# Side-chain changes in a minibinder for a DUF3293 protein

The target is a DUF3293 domain-containing protein from Propionivibrio: MKTNVLDASFRATSYQVETSDGVFRLRIGEMHPEFDNFLRRLELSCWGVITAYNPGRVLREEDNAERQIRLLERIEELGWPHFPACNIADDDLWPVEPGYLLLQVREMAVCHLAAEFDQSACVCGDTGAAPRLVWI

The starting minibinder has 63 residues: LFSKQFEGLSKEEKLREAEKFFKIKVKIYREDGERKGDEKLAEKQIEEARRNYERAMKEIEEE

The two are predicted to dock like this:
Amino acid sequence: MKTNVLDASFRATSYQVETSDGVFRLRIGEMHPEFDNFLRRLELSCWGVITAYNPGRVLREEDNAERQIRLLERIEELGWPHFPACNIADDDLWPVEPGYLLLQVREMAVCHLAAEFDQSACVCGDTGAAPRLVWI
Amino acid sequence: LFSKQFEGLSKEEKLREAEKFFKIKVKIYREDGERKGDEKLAEKQIEEARRNYERAMKEIEEE
């Protein structure tokens, strides 16, 4: 469920992605030229960032780790290229949430997977455009 | 889940997208393997991508 507080929280977060061209910190609504260069170099058209951590509530680390293992298993079953990622909130009271950068996966598919893990939103992008927040 | 990316496309468009997706995966896995120095992982990922591509082509042709 979208709320103004939750929307602000997602926007006050850096989405760090760890690619073959290096580590980039992405922000919703902000172009990242080096990440865009990476996308263009590999001829990618779309991408997403997803986590299985803390689905609408804070869970114990053990439960979150199990969810993340299942997420990776699903990504591998789907055959989607991916790199490690993590969500780093500006507010350091919120724990860092590991996740995955998904490459060449359209918004609808990213959202469908995020919904399987009860996430409220995910981050998606198209090459040449800034990252966007997508509500599920 | 995978098929939802191609929903609404013609058979010919689906075949073209499946081939494109496979080529992109090969490029990504090859590069990542070189960076990590893990050629065995790259070969495994590429072989799985090839099998998935062949399966996708068969399924699309059977539509």
């Amino acid at each position: 469920m979208k709320t103004n507080v939750l929307d602000a929280s997602f926007r006050a977060t850096s989405y760090q992605v760890e690619t073959s061209d290096g580590v980039f910190r992405l922000r919703i609504g902000e172009m990242h030229p080096e990440f865009d260069n990476f996308l263009r170099r590999l001829e990618l058209s779309c991408w997403g960032v997803i986590t299985a951590y803390n689905p609408g509530r804070v869970l114990r680390e053990e439960d979150n780790a199990e969810r993340q293992i299942r997420l990776l298993e699903r990504i591998e079953e789907l055959g989607w290229p991916h790199f490690p990622a993590c969500n780093i909130a500006d507010d350091d009271l919120w724990p860092v949430e590991p996740g995955y950068l998904l490459l060449q996966v359209r918004e609808m598919a990213v959202c469908h997977l995020a919904a399987e893990f009860d996430q409220s939103a995910c981050v998606c992008g198209d090459t040449g455009a800034a990252p966007r927040l997508v509500w599920i | 889940l995978f098929s939802k990316q191609f929903e609404g496309l013609s058979k010919e468009e689906k075949l073209r997208e499946a081939e494109k997706f496979f080529k992109i995966k090969v490029k990504i896995y090859r590069e990542d393997g070189e960076r990590k120095g893990d050629e065995k992982l790259a070969e495994k990922q590429i072989e799985e991508a090839r099998r998935n591509y062949e399966r996708a082509m068969k399924e699309i042709e059977e539509e």

The binder's first helix lies across a hydrophobic patch formed by target Leu42, Pro81, Phe83 and Leu103, bordered by polar Ser20, Arg41 and Gln104. The binder's N-terminal loop reaches target Leu78, Arg106 and His112. All structures here are predictions, and every binding outcome is computed from them, not measured.

## 1. Glu17 to Asp and Glu31 to Ser

Together, these first-helix substitutions leave predicted binding about level. Asp17 forms a salt bridge with target Arg106, while Ser31 gives up the glutamate's bonds to target Ser20 and Arg41. The effects may cancel, though the pose also shifts. Neither is kept.

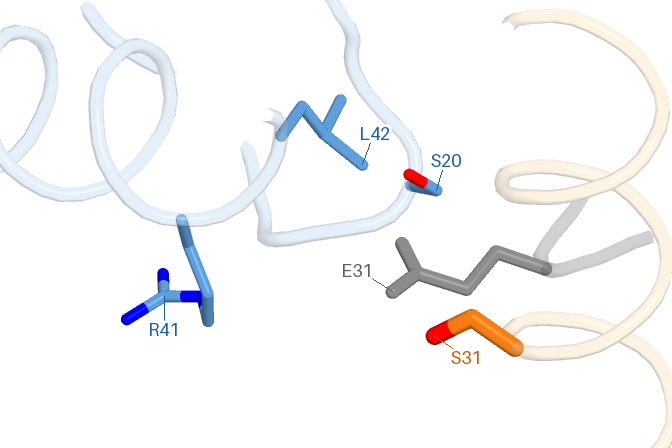
Glu31 to Ser, with the old side chain gray, the new one orange, and target Ser20, Arg41 and Leu42 blue. Dashes in these pictures mark polar contacts in a single prediction; the text counts only contacts that most of the models share.

## 2. Phe2 to Asn and Arg35 to Asn

The prediction again hardly moves, so the starting design stays. In the loop, Asn2 settles against target Leu78 and Trp80, while on the first helix Asn35 only grazes target Ser20, where arginine rested.

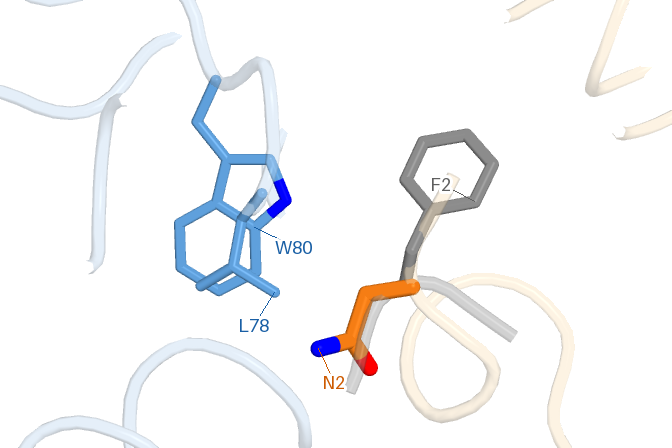
Phe2 to Asn beside target Leu78 and Trp80.

## 3. Asp32 to Glu

This mutant brings a predicted gain and becomes the best design so far. Both acids lie against target Phe83, but the extra methylene may let the first helix seat better: binder Gln5 and Lys27 add hydrogen bonds to the target backbone at Gln104 and Arg41, respectively.

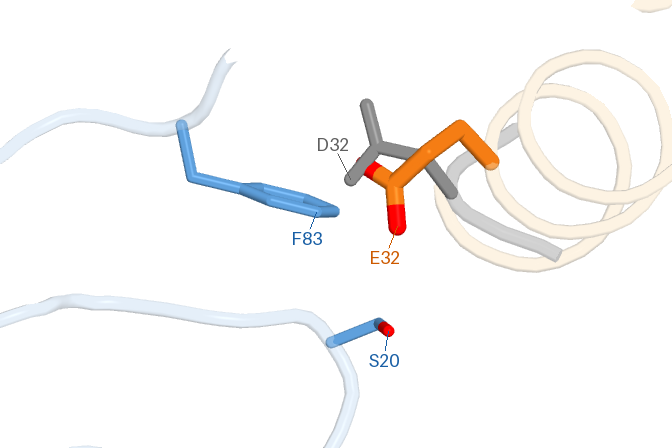
Asp32 to Glu with target Ser20 and Phe83.

## 4. Lys27 to Gly

A large predicted loss follows. Lysine covers target Leu42 and hydrogen-bonds to the backbone of target Arg41, and glycine does neither. Its flexibility may also weaken the first helix.

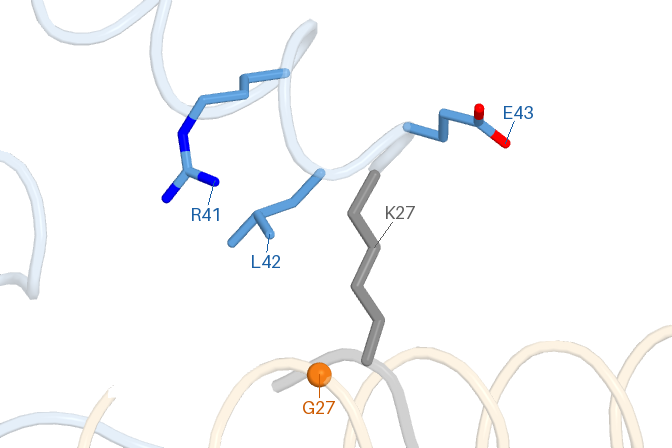
Lys27 to Gly near target Arg41, Leu42 and Glu43.

## 5. Lys4 to Val and Phe21 to Val

Predicted binding is essentially unchanged, and the pair is set aside. Val4 extends the loop's contact from target His112 to Met108 and Ala109. On the first helix, the smaller Val21 keeps target Pro81 and Gln104 but loses Trp80, possibly offsetting that.

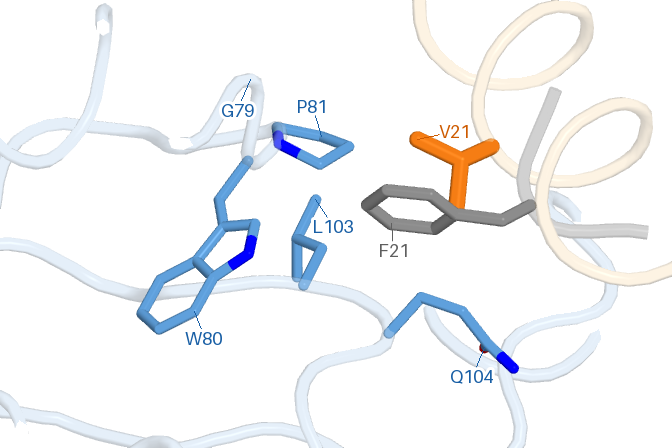
Phe21 to Val facing target Trp80, Pro81 and Gln104.

## 6. Phe6 to His and Ile28 to Glu

The result is a large predicted loss, with no reliable placement of the binder. Phe6 only brushes target Arg106, whereas Ile28 sits on target Pro81. Pushing a charge into that hydrophobic patch is a plausible cause, though neither substitution is tested alone.

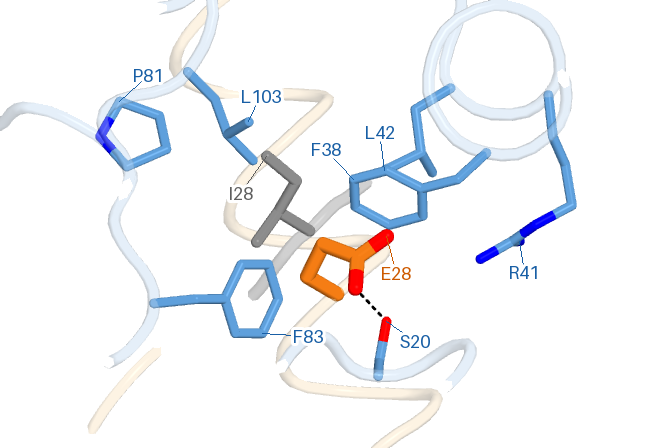
Ile28 to Glu among target Leu42, Pro81, Phe83 and Leu103.

## 7. Ala56 to Met

This second-helix substitution gives a predicted loss. Neither residue makes lasting contact with the target, so direct contacts cannot explain it. The added bulk may disturb the first helix, where Ile28 and Glu32 let go of target Pro81 and Phe83.

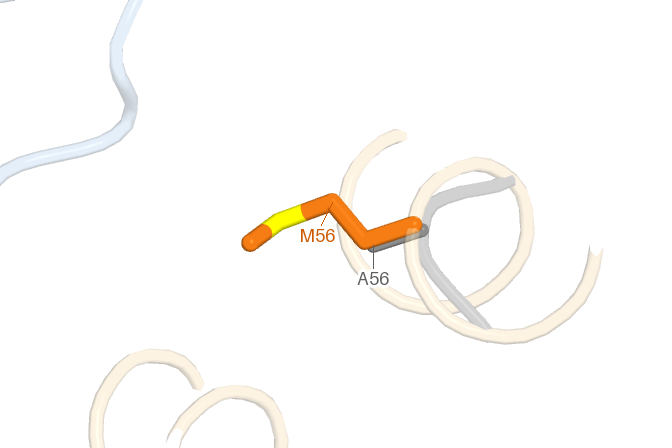
Ala56 to Met, with the old binder laid onto the new pose and no target residue close enough to draw.

## 8. Phe21 to Ile

There is no appreciable predicted gain or loss, and phenylalanine stays. Ile21 holds target Pro81 but not Trp80 or Gln104. New hydrogen bonds, including one from binder Glu17 to target Gln104, may compensate for the missing ring.

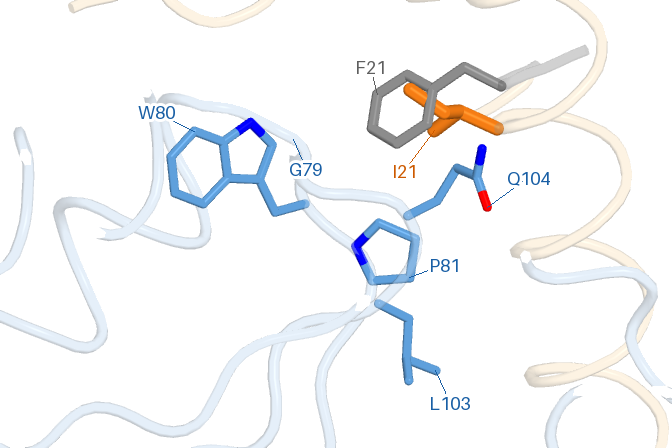
Phe21 to Ile beside target Trp80, Pro81 and Gln104.

## 9. Glu31 to Ile

Here the outcome is a predicted loss. The salt bridge to target Arg41 disappears, and isoleucine scarcely reaches target Ser20 and Leu42. This polar edge seems to prefer an acid; the earlier serine may have been cushioned by its accompanying substitution.

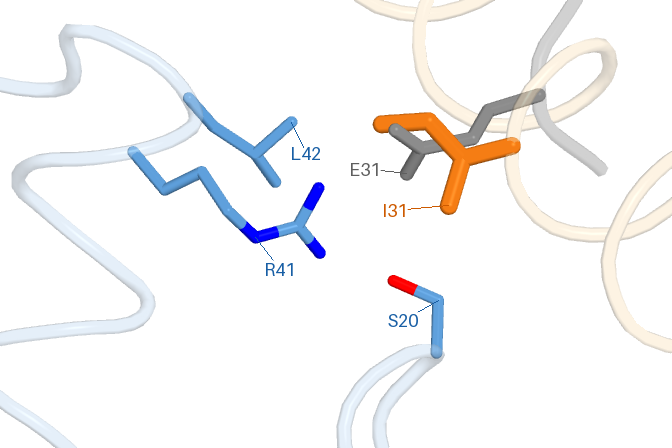
Glu31 to Ile with target Ser20, Arg41 and Leu42.

## 10. Lys25 to Arg and Glu48 to Lys

The pair yields a predicted gain, and both join Glu32 in the best design so far. Arg25 trades lysine's hydrogen bond to the backbone of target Gly79 for broader packing along target Gly79, Trp80 and Pro81. On the second helix, Lys48 forms a salt bridge with target Glu76, where glutamate had no stable partner. Either substitution, or both, could be responsible.

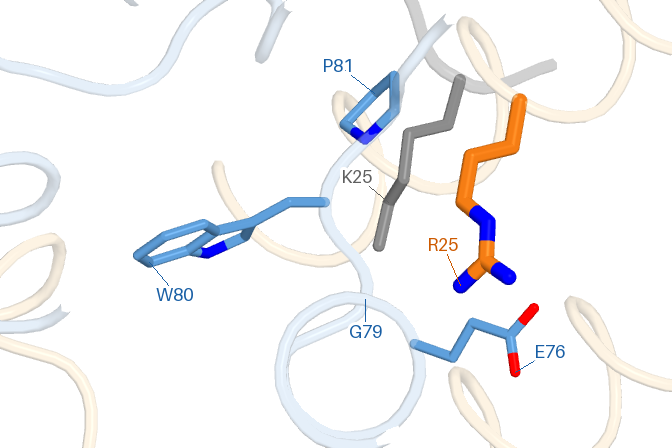
Lys25 to Arg near target Glu76, Gly79, Trp80 and Pro81.

## 11. Glu17 to Trp

Predicted binding holds steady, so tryptophan is not adopted. Unlike glutamate, it leans on target Gln104, but binder Gln5 loses its hydrogen bond to that residue's backbone, perhaps cancelling any benefit.

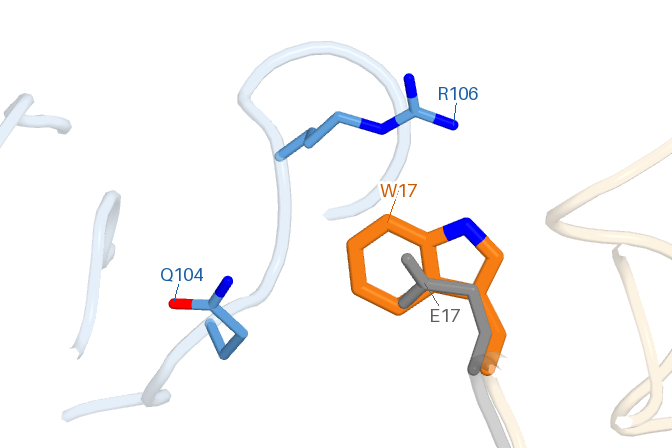
Glu17 to Trp beside target Gln104 and Arg106.

## 12. Glu32 to Met

This mutant suffers a large predicted loss. Methionine keeps target Phe83 but leaves target Ser20, and some packing elsewhere falls away. Given the aspartate result, the position appears to want both glutamate's reach and its charged tip.

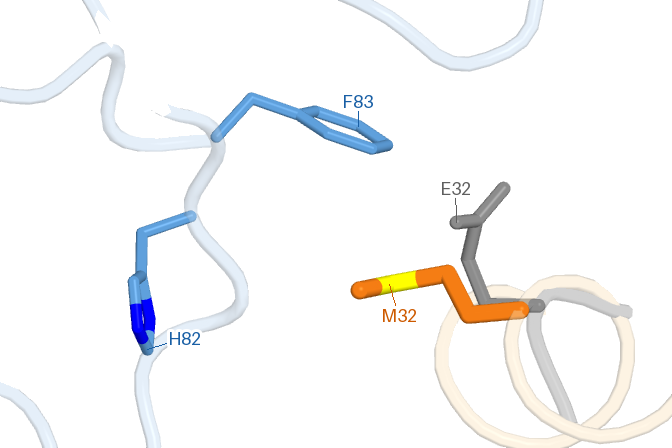
Glu32 to Met with target His82 and Phe83, the old binder laid onto the new pose.

## 13. Arg25 to Phe

The predicted loss is again large. Phenylalanine touches the same target residues, Gly79, Trp80 and Pro81, so local contacts do not account for it. A flexible, positive side chain may better suit the backbone carbonyls here and nearby target Glu76.

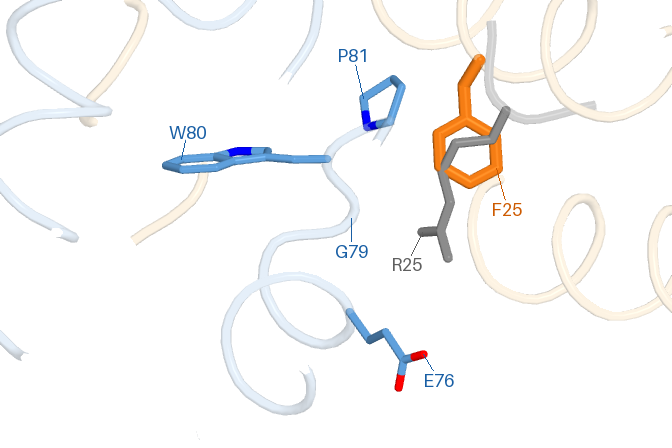
Arg25 to Phe near target Glu76, Gly79, Trp80 and Pro81.

## 14. Ile24 to Met

Methionine causes a large predicted loss and leaves the binding pose uncertain. From the first helix, Ile24 nestles among target Leu44, Pro81 and Gln104. Both side chains are hydrophobic, so the compact, branched shape probably matters.

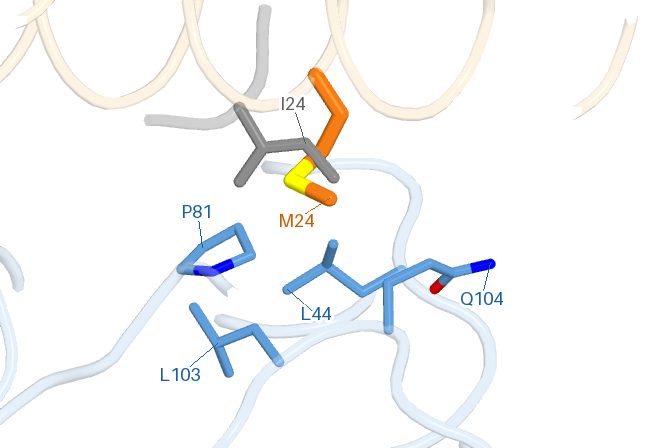
Ile24 to Met among target Leu44, Pro81, Leu103 and Gln104.

## 15. Lys4 to Pro

A predicted gain carries proline into the best design so far. Pro4 retains target Ala109 and His112 and exchanges target Met108 for Trp80, which binder Gln5 now touches too. Proline often stacks well against aromatic rings, and it may also stiffen the loop in a way the earlier valine could not.

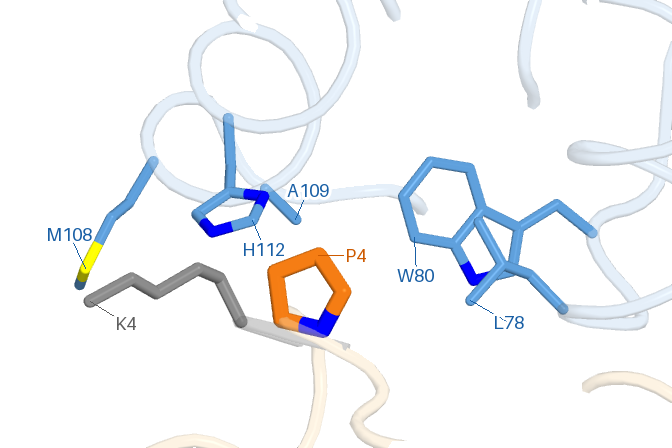
Lys4 to Pro with target Trp80, Met108, Ala109 and His112.

## 16. Gln5 to Trp and Phe21 to Ala

This pair produces a large predicted loss, and no dependable pose emerges. Gln5 hydrogen-bonds to the target backbone at Gln104 and Arg106, while Phe21 covers target Trp80, Pro81, Gln104 and Val105. Tryptophan probably cannot reproduce those bonds and alanine offers little packing, but their effects cannot be separated.

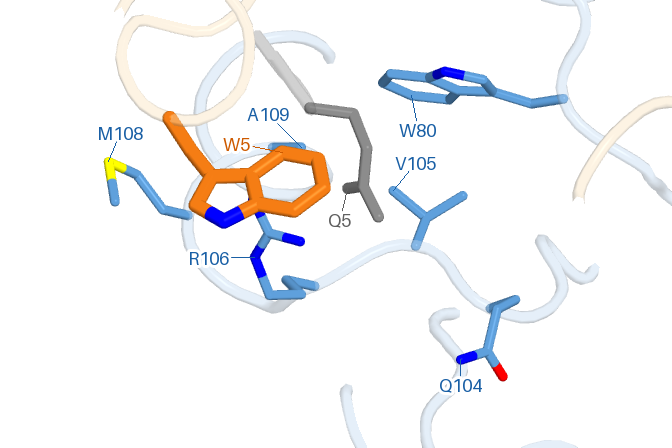
Gln5 to Trp, laid onto the earlier design's pose, with target Trp80, Gln104, Val105 and Arg106.

## What the target wants from a binder

The best design overall combines Lys4 to Pro, Lys25 to Arg, Asp32 to Glu and Glu48 to Lys, for a large predicted gain over the start and a confidently modelled interface.

Its sequence is: LFSPQFEGLSKEEKLREAEKFFKIRVKIYREEGERKGDEKLAEKQIEKARRNYERAMKEIEEE

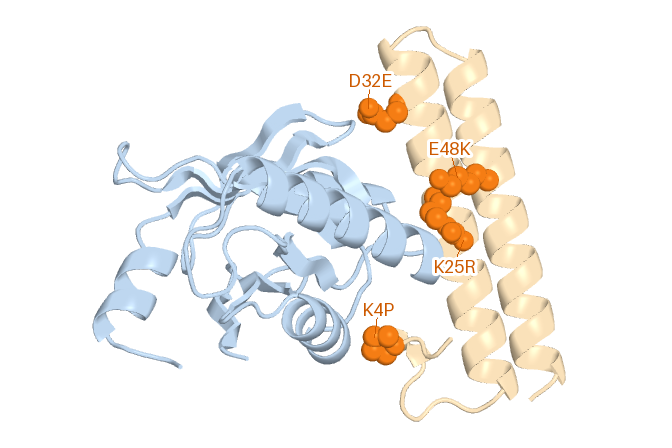
The final complex, with the target pale blue, the binder pale orange and side chains that differ from the start as orange spheres.

The predictions favor a hydrophobic center on the binder's first helix, with Phe21, Ile24 and Ile28 gathered around target Pro81. Position 21 tolerates smaller branched side chains, whereas position 24 appears sensitive to shape. In the loop, they favor Pro4 against target Trp80 and Gln5 bonded to the target backbone.

Around that center, they favor long, charged binder side chains: Glu31 toward target Arg41, Glu32 between target Ser20 and Phe83, Lys27 across target Leu42, and the jointly introduced Arg25 and Lys48 toward target Gly79 and Glu76.

On the binder, they disfavor hydrophobic replacements at 25, 31 and 32, glycine at 27, and methionine at 24 or 56. An acid at 28, tryptophan at 5 and alanine at 21 also look risky, although that evidence comes only from double mutants.